Interviewer: The target is a MarR family DNA-binding transcriptional regulator from Orenia metallireducens.

Its sequence is: MIRERIGKYLSMIRRAHAALLDKKLEPYDISHGQIFLLMSLYRREGVCQHSLCQTYNLNKSAVSKGIKKLEAVGFIIKEADLDDRRKRVLYLTAKAKEFKPRFIKILDSVESEMKEGLTQDELENYLITTKKMYENLKNKLDN

The starting minibinder is: QLTLDEIMDLQLKSFFNDYKRIMKAADGDDDGDDDDDEDDDVMYAAYEMMRYLWELLEEEEEEEQ

This is the structural model for those sequences.
Amino acid sequence: MIRERIGKYLSMIRRAHAALLDKKLEPYDISHGQIFLLMSLYRREGVCQHSLCQTYNLNKSAVSKGIKKLEAVGFIIKEADLDDRRKRVLYLTAKAKEFKPRFIKILDSVESEMKEGLTQDELENYLITTKKMYENLKNKLDN
Amino acid sequence: QLTLDEIMDLQLKSFFNDYKRIMKAADGDDDGDDDDDEDDDVMYAAYEMMRYLWELLEEEEEEEQ
């Protein structure tokens, strides 16, 4: 019989995961909040800010905030679009392109560190169990 | 017929929509001034999915050589 409540570890893992990412990213003046936008630009540069919002249904102010941060640390630049000078198109700088291998290594190392000491069976059970918990709660919210 | 890249975009968009719906249910209120922290949280939650899908695209490229 499991006596301990399980919600504590969900909260603590999420917070610790974000904090560890922040610790590893701190030398580059970015945080976990910029990871997604930087990844999406590594995947596709030369997009406008509006296109990022539309592709993922993201809030314009949140995307603008993240873009300003990436611009401030020298990872991206905004340029006028050749066809429509009112549009601003986002490009990665050489600094960002040189950082990419290190950035990916940081993300993968945090994943690996969280998995340390776990067997394949434990990892598989973790995924099955957490997905089931999510589905249980989602079903209650849908009702 | 969709490319893997287009499937990735659709899956990420669907994930963002689900996450935002859950976030709104937890708030119970629509107050526009608190969006900044929750929007960072949404994007943070999505990066693992993007990394996973990115790895699948890399595997496809290896098979095609």
């Amino acid at each position: 019989m499991i006596r301990e409540r399980i919600g504590k570890y969900l909260s603590m893992i999420r917070r610790a995961h974000a904090a560890l990412l922040d610790k590893k990213l701190e030398p580059y003046d970015i945080s976990h909040g910029q990871i997604f936008l930087l990844m999406s630009l590594y995947r596709r540069e030369g997009v406008c800010q509006h296109s990022l919002c539309q592709t993922y249904n993201l809030n314009k102010s949140a995307v603008s905030k993240g873009i300003k941060k990436l611009e401030a640390v020298g990872f991206i630049i905004k340029e006028a679009d050749l066809d429509d000078r009112r549009k601003r198109v986002l490009y990665l700088t050489a600094k960002a392109k040189e950082f990419k291998p290190r950035f990916i290594k940081i993300l993968d190392s945090v994943e690996s560190e969280m998995k340390e000491g776990l067997t394949q069976d434990e990892l598989e059970n973790y995924l099955i169990t957490t997905k089931k918990m999510y589905e249980n709660l989602k079903n209650k919210l849908d009702n | 017929q969709l490319t893997l890249d287009e499937i990735m975009d659709l899956q990420l968009k669907s994930f963002f929509n689900d996450y935002k719906r859950i976030m709104k249910a937890a708030d119970g209120d629509d107050d526009g001034d608190d969006d900044d922290d929750e929007d960072d949280d949404v994007m943070y939650a999505a990066y693992e999915m993007m990394r996973y899908l990115w790895e699948l695209l890399e595997e496809e490229e290896e098979e095609e050589q």

Designer: However plausible they seem, all structures and binding effects here are computed, not measured.

Interviewer: The first mutant of the binder combines p.Met43Pro and p.Ala46Thr. What do those residues touch?

Designer: Both sit in helix 2 against target Phe36, and the methionine also reaches target Leu37, Leu58 and Ala62. The mutant ranks worse than the start. It has no reliable modelled placement, but proline may disrupt the helix while removing a hydrophobic contact.

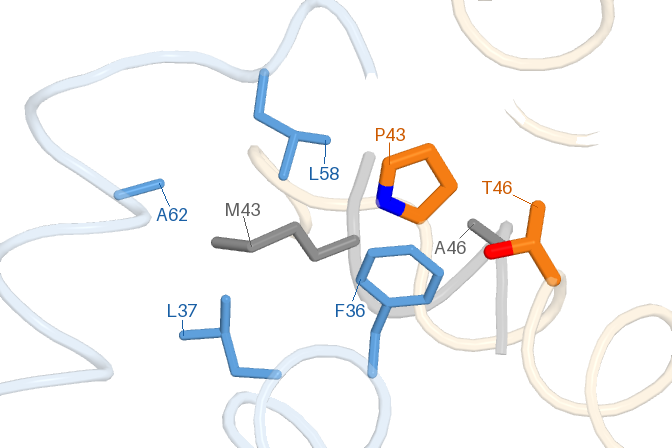
The mutations p.Met43Pro and p.Ala46Thr, with old side chains gray, new ones orange, and target Phe36, Leu37, Leu58 and Ala62 blue. Only one of the repeated predictions is pictured each time, with dashes for its possible hydrogen bonds; the description keeps to bonds found in a majority of the models.

Interviewer: What about p.Asp18Glu in helix 1?

Designer: The aspartate forms a salt bridge with target Lys138. Predicted binding is essentially unchanged. Glutamate keeps the bridge and adds a hydrogen bond to target Tyr134, to no evident benefit, so the start remains the incumbent.

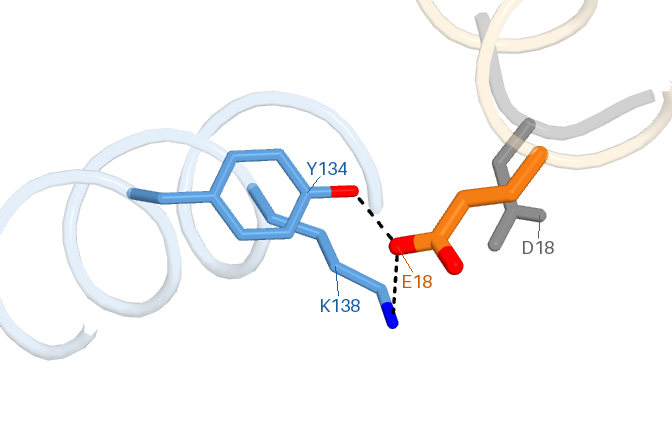
The p.Asp18Glu site with target Tyr134 and Lys138.

Interviewer: And p.Asp9Gln, p.Phe16Tyr, p.Asp18Asn and p.Asp35His together?

Designer: Binder Asp9 pairs with target Arg43 and Arg44, and binder Asp18 with target Lys138. The phenylalanine rests against target Phe36, Tyr56 and Leu58, while Asp35 in the binder's loop has no lasting partner. The modelled interaction gets weaker, and no trustworthy arrangement emerges. Neutralizing the salt bridges could contribute, though no mutation is isolated.

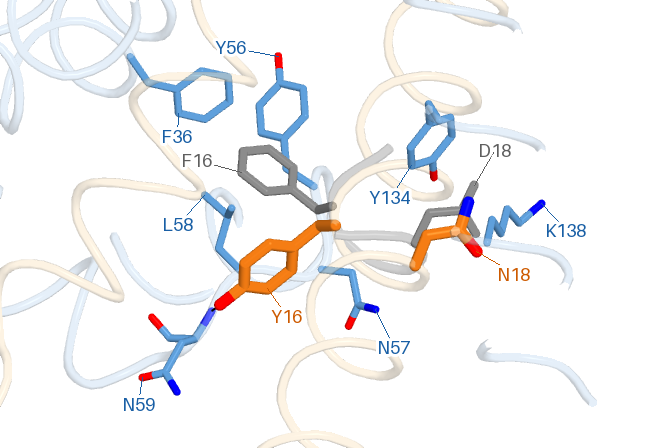
The p.Phe16Tyr and p.Asp18Asn sites with target residues including Phe36, Tyr56 and Lys138.

Interviewer: What happens with p.Met8Phe and p.Tyr47Ala?

Designer: The methionine, in helix 1, leans on target Arg43. The tyrosine, in helix 2, hydrogen bonds to target His17 and touches target Leu21, Ile35, Phe36, Met39 and Leu107. This mutant ranks better and becomes the incumbent. Binder Phe8 still meets target Arg43, while the alanine keeps only target Ile35 and Phe36. Nearby, binder Asp39 gains a salt bridge to target Lys65, and binder Asp40 engages target Arg14 and His32. Removing the bulky ring may let the helix settle, although either mutation could be responsible.

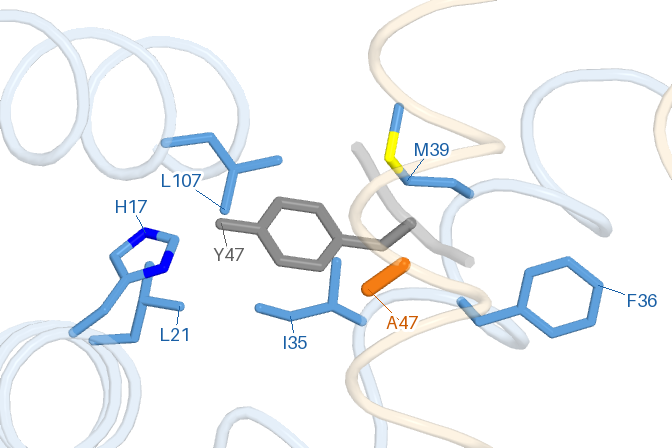
The p.Tyr47Ala site with target residues including His17, Ile35 and Phe36.

Interviewer: How about p.Lys13Leu, p.Asp40Tyr, p.Met43Phe and p.Glu48Asn?

Designer: The lysine grazes target Gln54, Thr55 and Tyr56, and the aspartate holds target Arg14 and His32. The methionine covers target Phe36, Leu37 and Ala62, and the glutamate lies near the similarly charged target Glu111. The mutant is far inferior by the score, with no dependable placement. I suspect the aromatic rings crowd the interface, and the lost salt bridge may add to that.

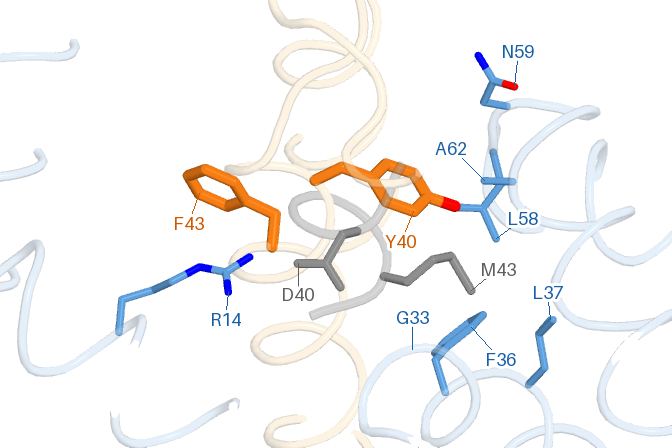
The p.Met43Phe and p.Asp40Tyr sites, laid onto the earlier design's pose, with target residues including Arg14, Phe36 and Leu58.

Interviewer: What does p.Ile22Leu do?

Designer: This helix 1 isoleucine lies against target Tyr134 and Leu141. The mutant ranks level with the incumbent and is not kept. Leucine only brushes both, suggesting that close packing here matters little.

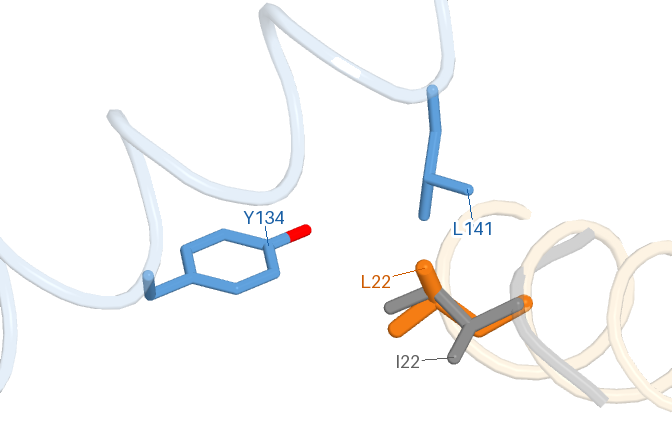
The p.Ile22Leu site with target Tyr134 and Leu141.

Interviewer: And p.Phe16Tyr with p.Glu48Gln?

Designer: The phenylalanine contacts target Phe36, Tyr56 and Leu58, and the glutamate neighbours target Glu111. The modelled interface deteriorates. Tyrosine leaves the target's two aromatic residues, lying against target Asn57 and Leu58 and hydrogen bonding to the backbone of target Asn59. Glutamine skims target His17 and Leu21. The hydroxyl may draw the ring away from its hydrophobic patch, but the two effects are not separated.

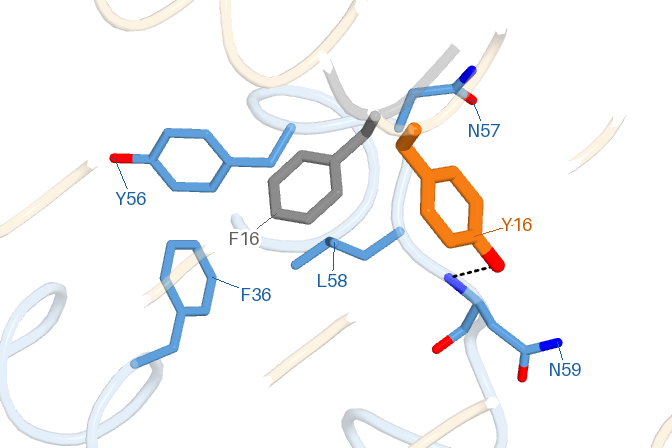
The p.Phe16Tyr site with target Phe36, Tyr56, Asn57, Leu58 and Asn59.

Interviewer: What comes of p.Asp5Met, p.Leu12Met, p.Asp36Glu and p.Asp40Arg?

Designer: The aspartates pair with target Arg43, Lys65 and Arg14 respectively, and the leucine touches target Phe36 and Tyr56. The combination is predicted to diminish binding. Binder Met12 and Glu36 keep the old partners, but binder Met5 trades its salt bridge for packing against target Arg43 and Arg44, and the new arginine finds no stable contact. Lost charge pairing is a likely cause.

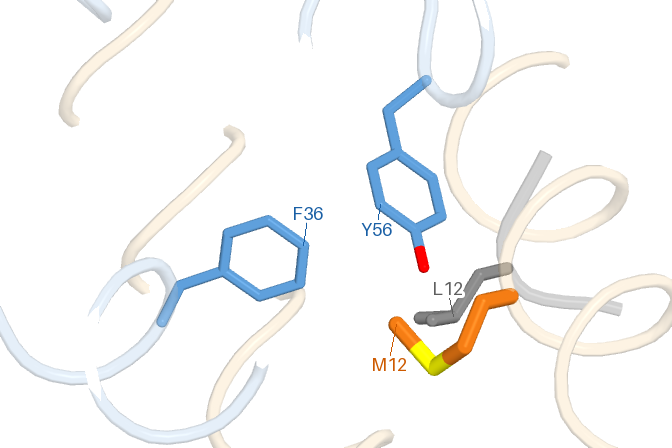
The p.Leu12Met site with target Phe36 and Tyr56.

Interviewer: And p.Leu12Phe alone?

Designer: That is the same helix 1 leucine, beside target Phe36 and Tyr56. The ranking hardly moves, so leucine stays. Phenylalanine meets the same residues, which suggests room for a larger hydrophobic group but no reward for it.

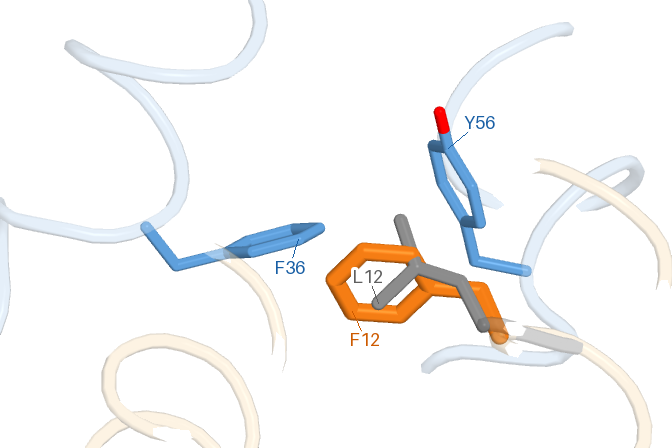
The p.Leu12Phe site with target Phe36 and Tyr56.

Interviewer: How do p.Leu12Val, p.Lys20Gln, p.Ile22Val and p.Asp36Leu fare?

Designer: In that order, the old residues meet target Phe36 and Tyr56, target Asn57, target Tyr134 and Leu141, and target Lys65. The mutant ranks worse. The valines retain their aromatic partners, and glutamate is untouched at binder position 48, but the new leucine merely grazes target Ala62. Glutamine keeps only the hydrogen bond to the backbone of target Asn57. Salt bridges disappear at binder positions 36, 39 and 40, which may account for the decline.

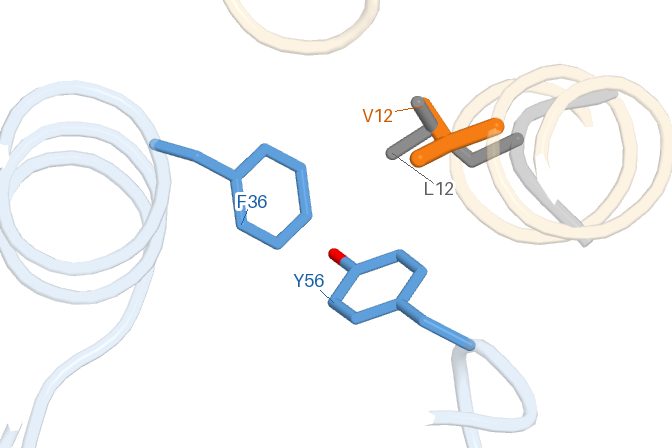
The p.Leu12Val site with target Phe36 and Tyr56.

Interviewer: What about p.Asn17Gln?

Designer: The asparagine, in helix 1, hydrogen bonds to target Asn57. Predicted binding holds steady, and the incumbent stays. Glutamine makes no lasting contact, so that bond appears dispensable.

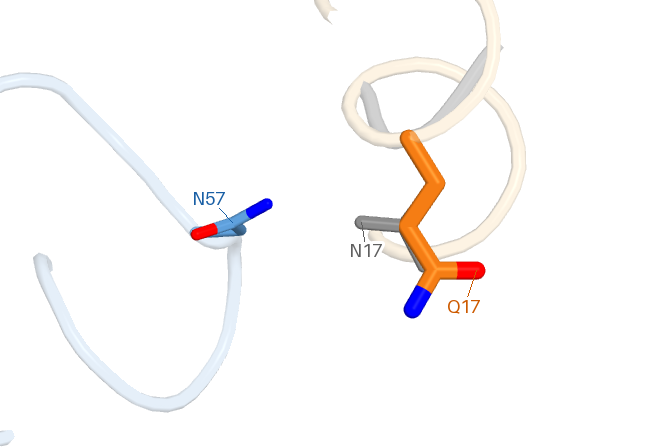
The p.Asn17Gln site with target Asn57.

Interviewer: What does p.Phe16Met do?

Designer: It replaces the ring lying against target Phe36, Tyr56 and Leu58. The modelled interaction gets much stronger, making this the incumbent. Methionine itself touches only target Leu58, but binder Lys13 gains contacts with target Thr55 and the backbone of target Gln54, and binder Lys20 hydrogen bonds to target Asn59. A slimmer side chain may let helix 1 sit better, though its own contacts do not explain so large a gain.

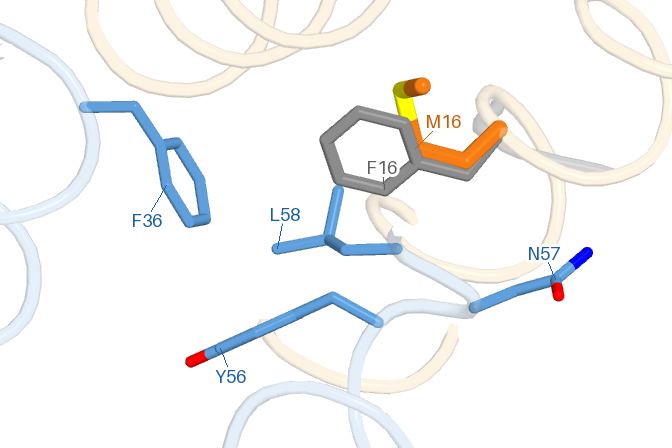
The p.Phe16Met site with target Phe36, Tyr56, Asn57 and Leu58.

Interviewer: And p.Lys20Gln, p.Asp36Glu, p.Glu48Leu and p.Met50Leu?

Designer: The lysine bonds to target Asn57 and Asn59, and the aspartate to target Lys65. The glutamate brushes target His17, and the methionine covers target Phe36, Met39 and Ser40. By the score, this mutant is inferior. The leucines preserve the old contacts, but glutamine holds only the backbone of target Asn57, and binder positions 36 and 40 lose their salt bridges. Those polar losses seem the likelier explanation.

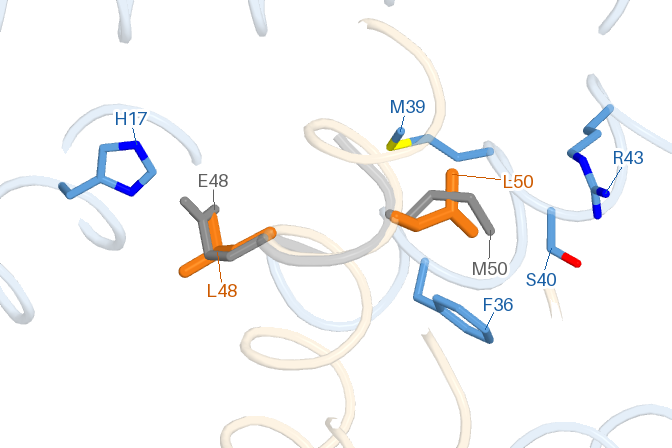
The p.Met50Leu and p.Glu48Leu sites with target residues including His17, Phe36 and Met39.

Interviewer: How about p.Arg51Leu in helix 2?

Designer: The arginine rests on target Met39 and Leu107 and pairs with target Asp108. There is no appreciable change in rank, and arginine stays. Leucine keeps the packing without the salt bridge, so the charge probably adds little.

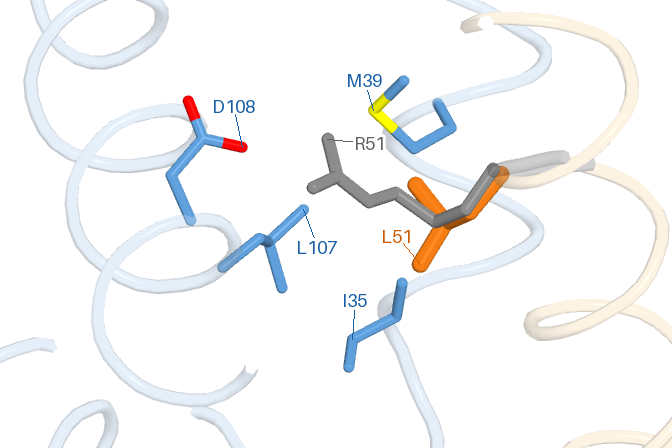
The p.Arg51Leu site with target Ile35, Met39, Leu107 and Asp108.

Interviewer: What happens with p.Glu48Phe?

Designer: The glutamate has only a glancing contact with target His17. The mutation is predicted to diminish binding. Phenylalanine settles against target His17 and Leu21, yet binder Lys13 loses target Thr55 and binder Lys20 loosens its hold on target Asn57. New bulk on helix 2 may shift helix 1 unfavorably.

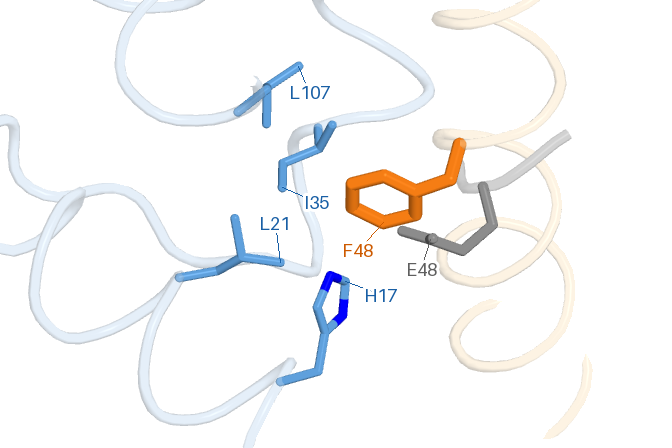
The p.Glu48Phe site with target His17, Leu21, Ile35 and Leu107.

Interviewer: And p.Asp40Glu?

Designer: This helix 2 aspartate pairs with target Arg14 and hydrogen bonds to target His32. With glutamate, the modelled interface deteriorates. The longer side chain finds no steady partner, and binder Lys20 also loses hydrogen bonds. The charge is the same, so length appears to matter.

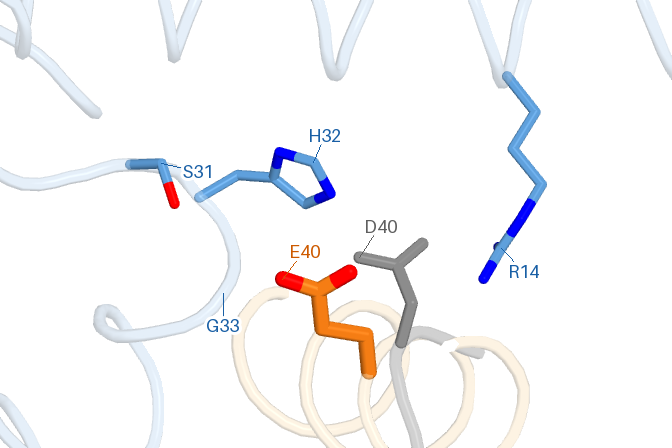
The p.Asp40Glu site with target Arg14, Ser31, His32 and Gly33.

Interviewer: What about p.Met16Ile, p.Asp18Glu, p.Asp34Val and p.Asp39Met?

Designer: The methionine touches target Leu58, binder Asp18 pairs with target Lys138, and Asp34 in the binder's loop has no regular partner. Binder Asp39 engages target Asn59, Ser61, Ala62 and Lys65. The modelled interface improves, and all four mutations carry forward.

Isoleucine reaches target Phe36, Tyr56 and Leu58, glutamate adds a hydrogen bond to target Tyr134, and the valine's backbone bonds to target Asn59. Binder Met39 lies against target Leu58, Asn59 and Ala62, while binder Asp40 now pairs with target Lys65. Fuller hydrophobic cover around target Leu58 may help. No single mutation can be credited, although p.Asp18Glu alone is neutral in the starting design.

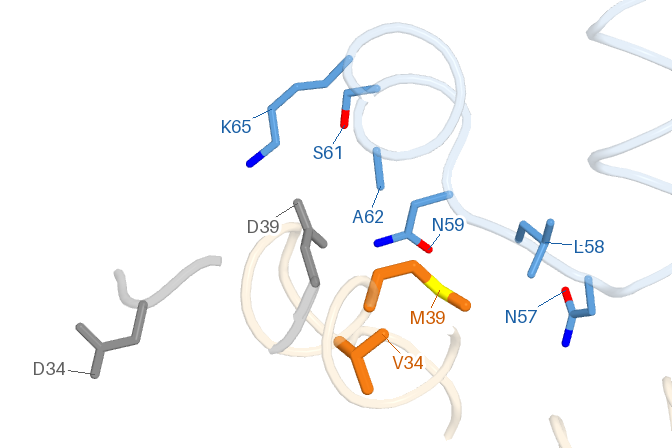
The p.Asp39Met and p.Asp34Val sites with target residues including Leu58, Asn59 and Ala62.

Interviewer: And p.Ile22Leu with p.Asp41Glu?

Designer: The isoleucine touches target Tyr134, and the aspartate pairs with target Arg14. The mutant ranks about the same and is not adopted. Both replacements keep those partners, which probably explains the tolerance.

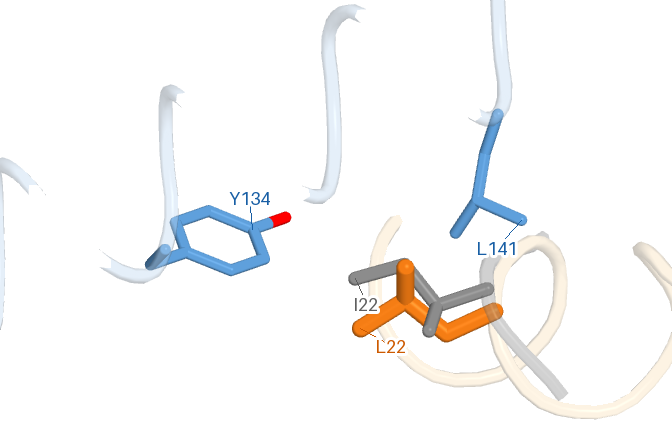
The p.Ile22Leu site with target Tyr134 and Leu141.

Interviewer: Which design is best overall?

Designer: The incumbent, which ranks far better than the start and has a confidently predicted interface. It carries p.Met8Phe, p.Phe16Ile, p.Asp18Glu, p.Asp34Val, p.Asp39Met and p.Tyr47Ala.

Its sequence is: QLTLDEIFDLQLKSFINEYKRIMKAADGDDDGDVDDDEMDDVMYAAAEMMRYLWELLEEEEEEEQ

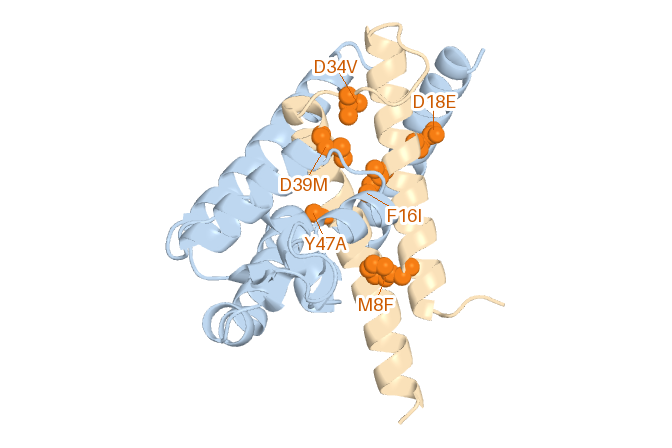
The whole final complex, with the target pale blue, the binder pale orange and side chains that differ from the start as orange spheres.

Interviewer: So what does this target want from a binder?

Designer: The predictions favor a hydrophobic face over target Phe36, Tyr56 and Leu58. On the binder, that means leucine or phenylalanine at 12 and a nonaromatic side chain, methionine or isoleucine, at 16. The best design adds methionines at 39, 43 and 50 and alanines at 46 and 47, though none is tested alone. Binder Tyr44 sits against target Arg14, His17 and His32, and binder Trp54 against target Met39, Tyr42 and Ile104. Both look like anchors, but neither is varied.

Around that face, the predictions favor acids opposite the target's basic residues: binder Asp5 and Asp9 by target Arg43, either acid at binder position 41 by target Arg14, and specifically aspartate at binder position 40. Binder positions 17, 18, 22 and 51 tolerate the substitutions tried singly.

They argue against lengthening binder Asp40 or putting phenylalanine at 48 and, less certainly because other mutations accompany them, against tyrosine at 16 and proline or phenylalanine at 43. A side chain that lets both helices sit well seems to count for more than one that makes extra contacts of its own.